# Reshaping an antibody interface with CsoR

The starting design is an antibody Fv lying across the helices of the copper-sensing transcriptional repressor CsoR, from candidate-phyla bacteria.

Target: MAQNHANRDKAVINFKKAQTHLARIQKMLSEDAYCVDIMQQNLAVIGLLKSAHKMLMEDHLHSCFQSAMQSDDNKVKSKMTDEILTVMNLLNR

Starting design: VH: EVKLEESGAELVRPGASVTLSCAASGYNFLSGSLHWVKQPPVGGLEWIGTLIPYSGRTAYNQNFKGRATLTADKSSSTAYMELRSLTSEDSAVYYCTREGLLVTQDGYFPSIAYWGQGTSVTVSS VL: DIQMTQSPSSLSASLGGKVTITCQSSQDDVFELGWYQHKPGKGPRLLIHYVDEQLPDIPSRFSGSGSGRDYSFSISNLEPEDTATYYCLQYFNNPPTFGAGTKLELK

Co-folded model of the target and the binder:
């Protein structure tokens, strides 16, 4: 489907936004900005990173993961499934 | 709700000084920053300077450095701009505006969303 | 300083039509960027912030997009109330800087 590059491009934008936003947080710290504002900015960065992670997961599921599940190689299927479960567990901790 | 109420119109002589005020309400005055912006009769908007109420730190446009002073009174939630050595080119509408956090899908992001109504300054010979 | 080059400087358009205004930044990925409508006697009104995020009370016919150095603002289904001057503003770095403005008039 027409999602081949859309999720990846959106994830790149979110990572770029997060990178620039971390620079703003450092600037706010150097300017002695209100600490609650700084903490809320940190939460915004976390939100951007989680959104990018979701986009990458969706891209993987619609591409490489789906192709691996159609293969006859059970070792490849098991490895790919374990990789996904590992990443999901790390995200939820 | 968030309001920025600016002082009334000023008619001043060349060479004089003027002090404009911006009374803030409806939010934590210590949160975010305040900007002052000039709108000349002809031309576009020009940033003058920024004040961070929590720390008192300021930054100024090079074109106004030495002539503009930004201060705030935390107890009255009011920001002030003094503009000195006025000329006819300073005749303009002056806005205060708040840069603060707005909620989006991805969290709270800084935005310059709330503006005062503007203060008209006329410098006449 | 980040320079914002806005074009065109003026537009004439028909009711119900669509216009697009552009800003080009002197630096990549200026995501703290807003689009403002400015009418005489009023403070600027924020329509779009963070490049492409519409504020809650703003009609959907106002939209923004862009990345890299190129940012666009569009108004579709033009109405008489859309006669105004429009500005882009970056507040990523101090000093915040405005585009030169675009005067929109409806015929």
């Amino acid at each position: 489907m027409a999602q081949n590059h859309a999720n990846r491009d959106k994830a790149v934008i979110n990572f770029k936004k997060a990178q620039t936003h971390l620079a703003r947080i450092q600037k706010m710290l150097s300017e002695d900005a209100y600490c609650v504002d700084i903490m809320q900015q940190n939460l915004a960065v976390i939100g951007l990173l989680k959104s990018a992670h979701k986009m990458l997961m969706e891209d993987h599921l619609h591409s490489c993961f789906q192709s691996a599940m159609q293969s006859d190689d059970n070792k490849v299927k098991s490895k790919m499934t374990d990789e996904i479960l590992t990443v999901m567990n790390l995200l939820n901790r | 709700e968030v309001k920025l109420e600016e002082s009334g119109a000023e008619l001043v002589r060349p060479g004089a000084s003027v002090t404009l005020s911006c009374a803030a309400s409806g939010y934590n005055f210590l949160s975010g920053s305040l900007h002052w912006v000039k709108q000349p009769p002809v031309g576009g908007l020009e940033w003058i300077g920024t004040l961070i109420p929590y720390s008192g730190r300021t930054a100024y446009n090079q074109n106004f450095k030495g002539r503009a002073t930004l201060t705030a009174d935390k107890s009255s939630s009011t920001a002030y701009m003094e503009l000195r050595s006025l000329t006819s080119e300073d005749s303009a509408v002056y806005y205060c505006t708040r840069e603060g956090l707005l909620v989006t899908q991805d969290g709270y992001f800084p935005s310059i969303a709330y503006w005062g109504q503007g203060t008209s300054v006329t410098v006449s010979s | 300083d980040i320079q914002m080059t806005q074009s065109p400087s003026s537009l004439s358009a028909s009711l119900g039509g669509k216009v697009t205004i552009t800003c080009q930044s002197s630096q990549d990925d200026v995501f703290e960027l807003g689009w403002y409508q400015h009418k005489p006697g009023k403070g600027p009104r924020l329509l779009i912030h963070y490049v492409d995020e519409q504020l809650p009370d703003i009609p959907s016919r106002f939209s923004g997009s862009g990345s890299g150095r190129d940012y666009s603002f569009s108004i579709s289904n033009l109405e008489p109330e859309d006669t105004a001057t429009y500005y882009c503003l970056q507040y990523f770095n101090n000093p915040p800087t405005f585009g030169a403005g675009t005067k929109l008039e409806l015929k």

HC and LC mark the antibody's heavy and light chains, each numbered sequentially; residues without a prefix belong to CsoR. All structures and outcomes here are computed, with each effect judged by a predicted interface score and none measured in a lab.

CDR-H1 and CDR-H2 cover the stretch from Glu31 to Asp37, including the loop bearing Tyr34. CDR-H3 rests on His21, Gln41, Ala44 and Leu48, while the light chain meets Lys16, Lys17 and Thr20. Arg24 forms salt bridges with HC Glu99 and LC Glu32. Each mutant is made from, and compared with, the best design so far, called the parent.

## 1. LC p.Asn94Gln

Q: LC Asn94 only grazes Lys27 and Glu31. What does a longer amide do?

A: Predicted binding is unchanged, and the parent stays. Glutamine just brushes Lys27, and the LC Tyr91 backbone loses its hydrogen bond to Arg24. Neither amide seems to contribute much.

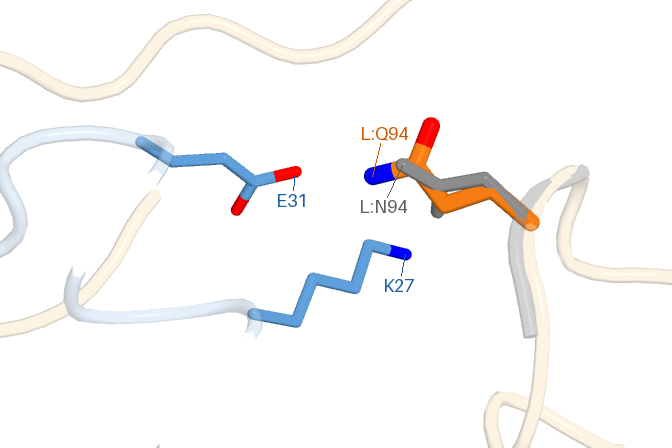
LC p.Asn94Gln near Lys27 and Glu31, with the old side chain gray, the new one orange and target residues blue. Dashes in these pictures mark polar contacts in a single prediction; only those that persist from model to model count as bonds in the text.

## 2. HC p.Tyr54Ile

Q: HC Tyr54, in CDR-H2, lies against Tyr34. How does an aliphatic side chain compare?

A: The mutant ranks about level and is set aside. Isoleucine touches Ala33 and Tyr34, suggesting that nonpolar contact here does not require a ring.

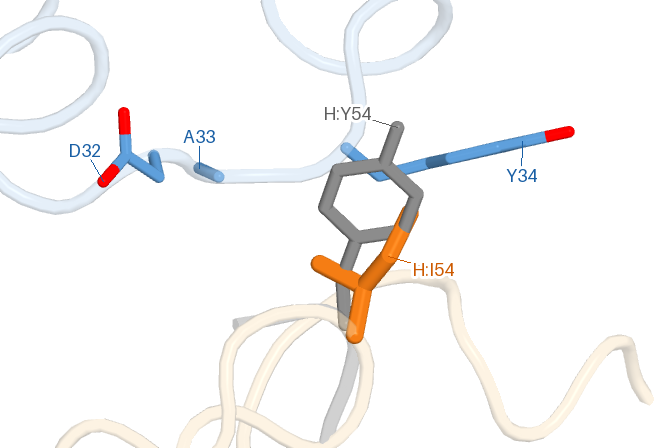
HC p.Tyr54Ile beside Asp32, Ala33 and Tyr34.

## 3. HC p.Pro110Val

Q: HC Pro110, in CDR-H3, nestles among His21, Arg24 and Gln41. What happens with valine?

A: The score hardly moves, so proline remains. Valine keeps the Arg24 and Gln41 contacts but leaves His21, which now hydrogen-bonds to LC Tyr50. The loss and gain may cancel.

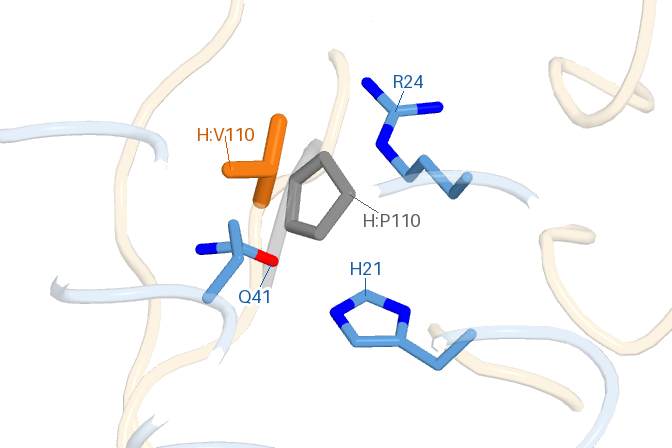
HC p.Pro110Val among His21, Arg24 and Gln41.

## 4. HC p.Pro110Leu

Q: What if leucine replaces that same proline against His21, Arg24 and Gln41?

A: Predicted binding is improved, and this mutant becomes the parent. Leucine reaches Asp37 and Gln41, and its backbone hydrogen-bonds to Arg24 and Gln41. Hydrogen bonds also appear from HC Asp106 to Ser51 and LC Asn93 to Lys27, although HC Leu101 leaves Gln41. Since valine brought no gain, removing proline is not enough; leucine's reach or shape probably seats the loop better.

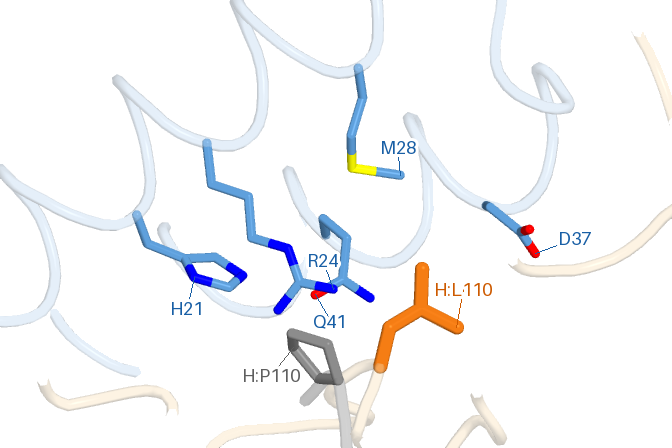
HC p.Pro110Leu with His21, Arg24, Met28, Asp37 and Gln41.

## 5. HC p.Asp106Tyr

Q: HC Asp106, in CDR-H3, sits over Gly47 and Leu48 and hydrogen-bonds to Ser51. How does tyrosine fare?

A: The modelled interface improves, giving a new parent. Tyrosine gives up the hydrogen bond but spreads across Asn14, Gly47, Leu48 and Ser51. Glycine leaves a flat spot on a helix, and a broad ring plausibly suits this uncharged patch better than a carboxylate does.

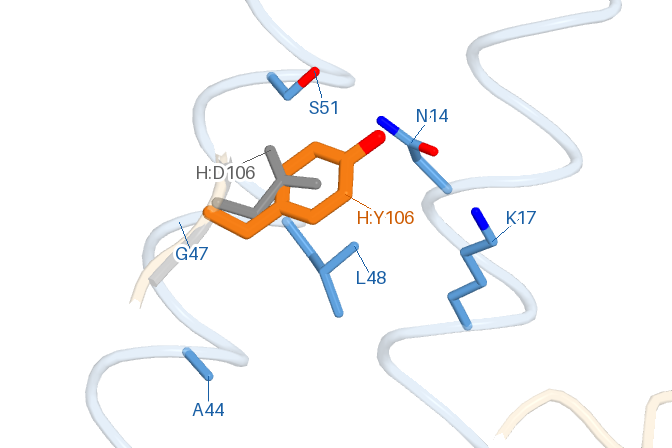
HC p.Asp106Tyr with Asn14, Lys17, Ala44, Gly47, Leu48 and Ser51.

## 6. HC p.Ser33Lys + LC p.Glu32Asp

Q: HC Ser33 has no steady partner, while LC Glu32 pairs with Arg24 and hydrogen-bonds to His21. What comes of adding a positive charge and shortening the acid?

A: The pair is superior by the score, and both substitutions enter the parent. HC Lys33 forms a salt bridge with Glu31; LC Asp32 keeps Arg24 but releases His21. HC Leu30 now meets Tyr34 and LC Phe92 meets Arg24, while HC Ser55 loses its bond to the Glu31 backbone and HC Leu110 loses some packing. The added salt bridge is a plausible cause, but neither substitution is tested alone.

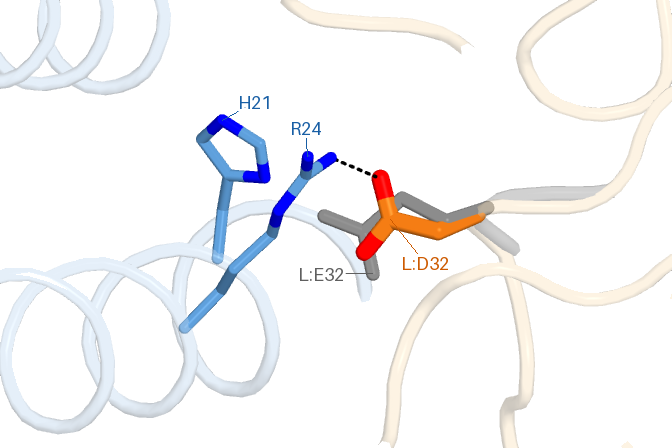
LC p.Glu32Asp beside His21 and Arg24.

## 7. HC p.Leu30Ile

Q: HC Leu30, in CDR-H1, leans on Tyr34. Does its branching matter?

A: Predicted binding holds steady, and leucine stays. Isoleucine also touches Tyr34, so either shape seems acceptable, even though HC Asn28 loses its hydrogen bond to Tyr34 and HC Ser55 leaves Asp32.

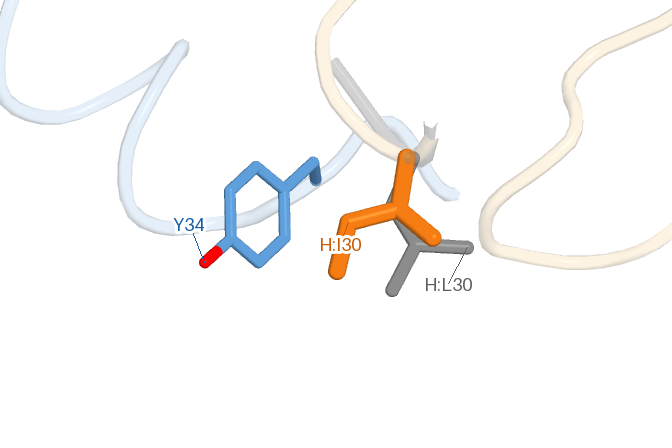
HC p.Leu30Ile next to Tyr34.

## 8. LC p.Tyr91Arg

Q: LC Tyr91, in CDR-L3, makes only glancing contact with Arg24. What does arginine do here?

A: It is predicted to impair binding and is dropped. Its positive charge sits close to Arg24, which loses packing against LC Asp32 and LC Phe92; HC Leu30 also leaves Tyr34. Repulsion between like charges is the likely cause.

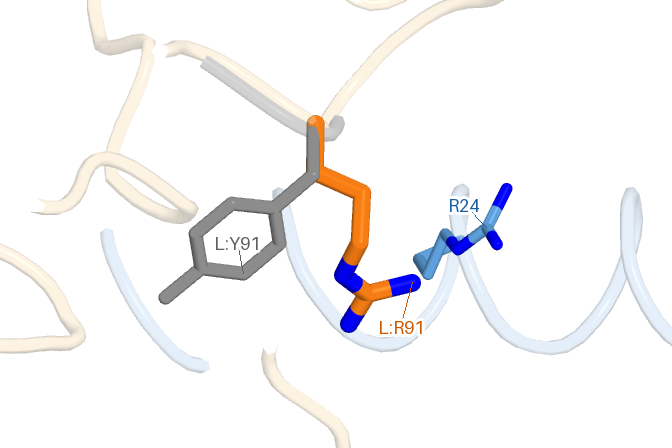
LC p.Tyr91Arg next to Arg24.

## 9. HC p.Ser31Ile + HC p.Arg57Lys

Q: HC Ser31 hydrogen-bonds to Asp37, and HC Arg57 lies along Glu31 while pairing with Asp32. How do isoleucine and lysine compare?

A: The mutant ranks far lower, so the parent stands. Lysine preserves both contacts and adds a hydrogen bond to the Ser30 backbone. Isoleucine loses the Asp37 bond and presses on Tyr34, which parts from HC Asn28 and HC Leu30. HC Lys33 also approaches the like-charged Arg24. These changes point toward the serine substitution, without isolating it.

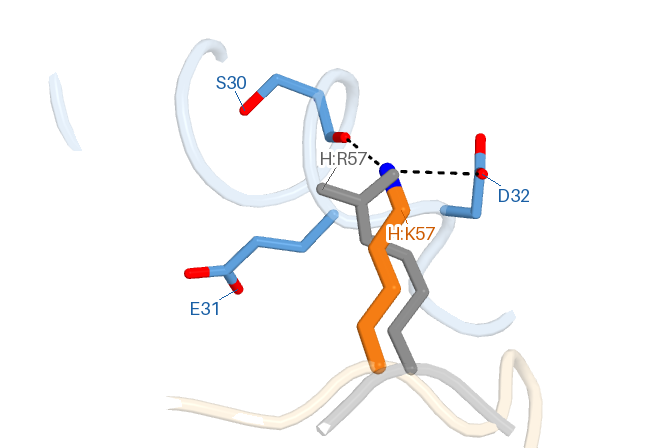
HC p.Arg57Lys with Ser30, Glu31 and Asp32.

## 10. HC p.Tyr108Ser

Q: HC Tyr108, in CDR-H3, hydrogen-bonds to Gln41 through its backbone. What follows when it shrinks to serine?

A: The ranking is essentially the same, and the parent is retained. Serine makes the same backbone bond, so the ring appears dispensable. Elsewhere, HC Ser55 slips off Asp32.

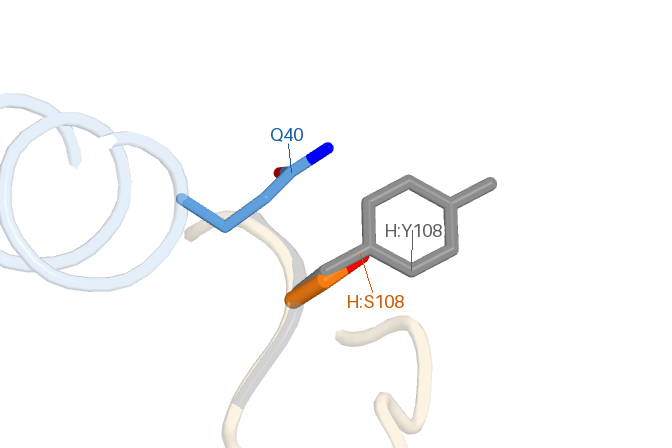
HC p.Tyr108Ser near Gln40.

## 11. HC p.Asn28Ile

Q: HC Asn28, in CDR-H1, hydrogen-bonds to Tyr34. What is the effect of a nonpolar replacement?

A: Predicted binding is unchanged, so asparagine remains. Both the isoleucine and HC Ser31 now rest against Tyr34, perhaps offsetting the missing bond.

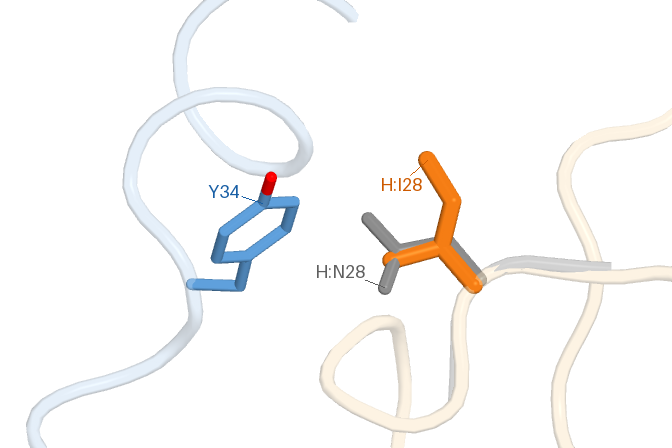
HC p.Asn28Ile beside Tyr34.

## 12. HC p.Gly32Ser + HC p.Tyr54Glu

Q: The HC Gly32 backbone hydrogen-bonds to Asp37, and HC Tyr54 covers Ala33 and Tyr34. What happens with serine and glutamate?

A: The modelled interface deteriorates sharply, and neither is kept. Neither new residue finds a steady partner. HC Ser31 also loses its Asp37 bond, and HC Asn28 and HC Leu30 leave Tyr34. Serine may disturb a backbone shape that glycine allows, while glutamate probably suits a nonpolar patch near Asp32 poorly. Their shares cannot be separated.

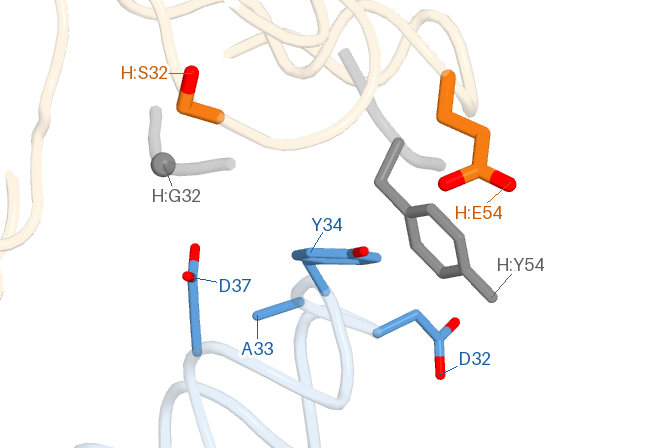
HC p.Gly32Ser + HC p.Tyr54Glu with Asp32, Ala33, Tyr34 and Asp37.

## 13. HC p.Tyr54Val + LC p.Phe31Leu

Q: HC Tyr54 touches Ala33 and Tyr34; LC Phe31, in CDR-L1, spans Lys16, Lys17 and Thr20. What if both become aliphatic?

A: Predicted binding is greatly reduced, and the parent stays. Valine loses Ala33, leucine loses Lys16, and HC Ser55 leaves Asp32. Reduced nonpolar coverage is a likely reason. The earlier tolerance of HC Ile54 casts suspicion on the light-chain change, but valine is smaller and the parent differs.

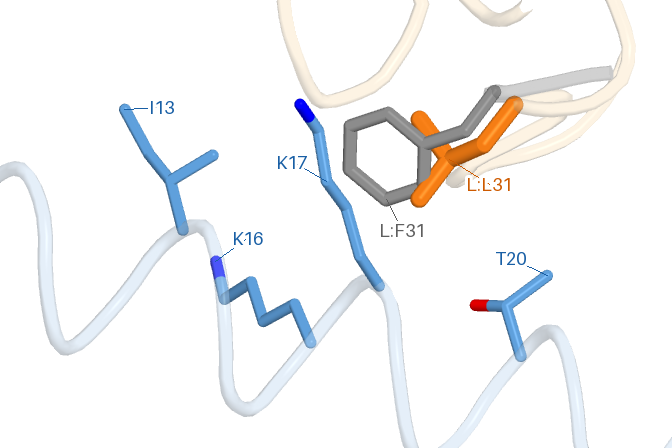
LC p.Phe31Leu with Ile13, Lys16, Lys17 and Thr20.

## 14. HC p.Ser55Asp + HC p.Tyr106Thr

Q: HC Ser55 touches Asp32, and HC Tyr106 covers Gly47, Leu48 and Ser51. How do aspartate and threonine fare?

A: This mutant is far inferior by the score and is discarded. Neither replacement holds a steady contact. Despite new contacts with Gln40, Gln41 and Leu43, the salt bridges to Glu31 and Asp32 disappear. That acidic pair may repel aspartate, and threonine is probably too short to replace the ring; either or both could be responsible.

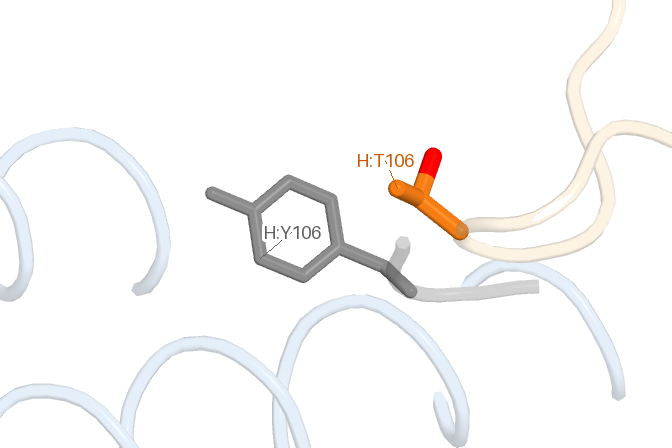
HC p.Tyr106Thr, with the old binder laid onto the new pose and no target residue close enough to draw.

## 15. HC p.Ser55Asn

Q: What does asparagine alone do in place of HC Ser55, against Asp32?

A: It ranks alongside the parent and is not adopted. Asparagine hydrogen-bonds to the backbone of Glu31 and Asp32. A neutral polar residue appears to fit, though the contacts do not explain why the added bonds bring no gain.

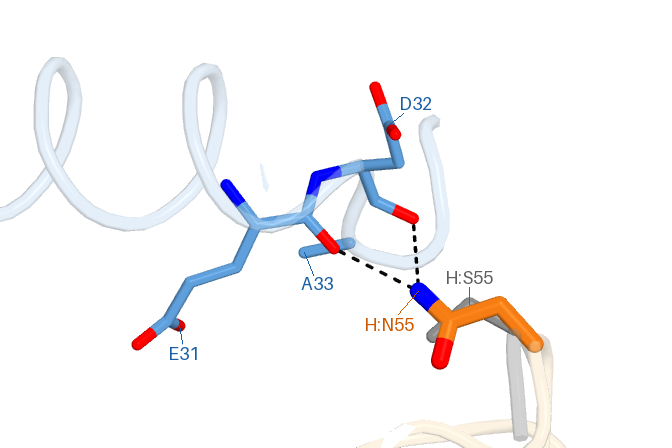
HC p.Ser55Asn beside Glu31, Asp32 and Ala33.

## 16. HC p.Asn28Trp + LC p.Phe31Leu

Q: HC Asn28 hydrogen-bonds to Tyr34, and LC Phe31 lies across Lys16, Lys17 and Thr20. What results from adding one aromatic side chain and removing another?

A: The mutant ranks lower, leaving the parent in place. Tryptophan both hydrogen-bonds to and rests on Tyr34, while HC Leu30 and HC Ser55 lose their contacts. The new leucine again misses Lys16, although LC Asp29 gains a salt bridge to it. Both mutants containing LC Leu31 fall behind, suggesting that the phenylalanine ring matters, but neither isolates it.

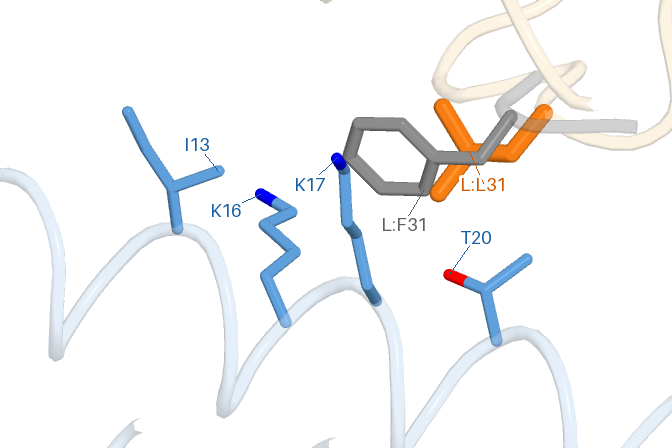
LC p.Phe31Leu near Ile13, Lys16, Lys17 and Thr20.

## The best design and what CsoR favors

The best design is mutant 6, carrying HC p.Ser33Lys + HC p.Asp106Tyr + HC p.Pro110Leu + LC p.Glu32Asp. It ranks far higher than the start, and its predicted interface is moderately confident.

Final design: VH: EVKLEESGAELVRPGASVTLSCAASGYNFLSGKLHWVKQPPVGGLEWIGTLIPYSGRTAYNQNFKGRATLTADKSSSTAYMELRSLTSEDSAVYYCTREGLLVTQYGYFLSIAYWGQGTSVTVSS VL: DIQMTQSPSSLSASLGGKVTITCQSSQDDVFDLGWYQHKPGKGPRLLIHYVDEQLPDIPSRFSGSGSGRDYSFSISNLEPEDTATYYCLQYFNNPPTFGAGTKLELK

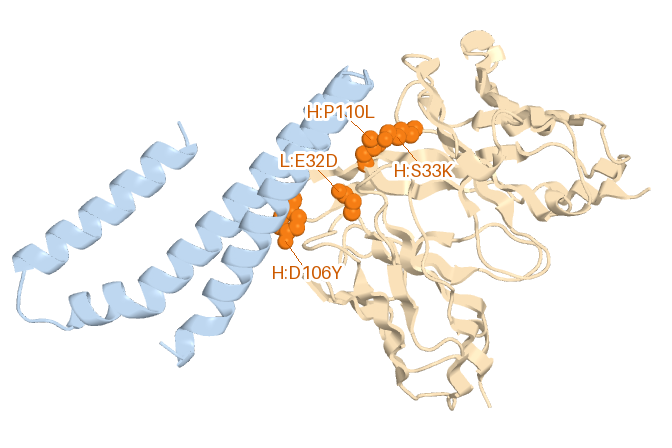
The final complex, with CsoR pale blue, the antibody pale orange and side chains that differ from the start as orange spheres.

On the helices, the predictions favor large side chains with nonpolar surface: HC Leu110 reaching Asp37, HC Tyr106 over Gly47 and Leu48, and probably LC Phe31 along the Lys16 and Lys17 stems. HC Phe109 covers His21, Ala44 and Leu48, though it is never varied.

They also favor complementary charge, with HC Glu99 and LC Asp32 around Arg24, and HC Lys33 and HC Arg57 facing Glu31 and Asp32. Small HC Ser31 and HC Gly32 supply hydrogen bonds to Asp37, while tyrosine or isoleucine serves at HC 54. HC 28, HC 30, HC 55, HC 108 and LC 94 each tolerate the single substitution tried.

The predictions argue against positive charge at LC 91, beside Arg24. On the less certain evidence of paired substitutions, they also disfavor acids at HC 54 or HC 55, added bulk at HC 31 or HC 32, and removal of the rings at HC 106 or LC 31.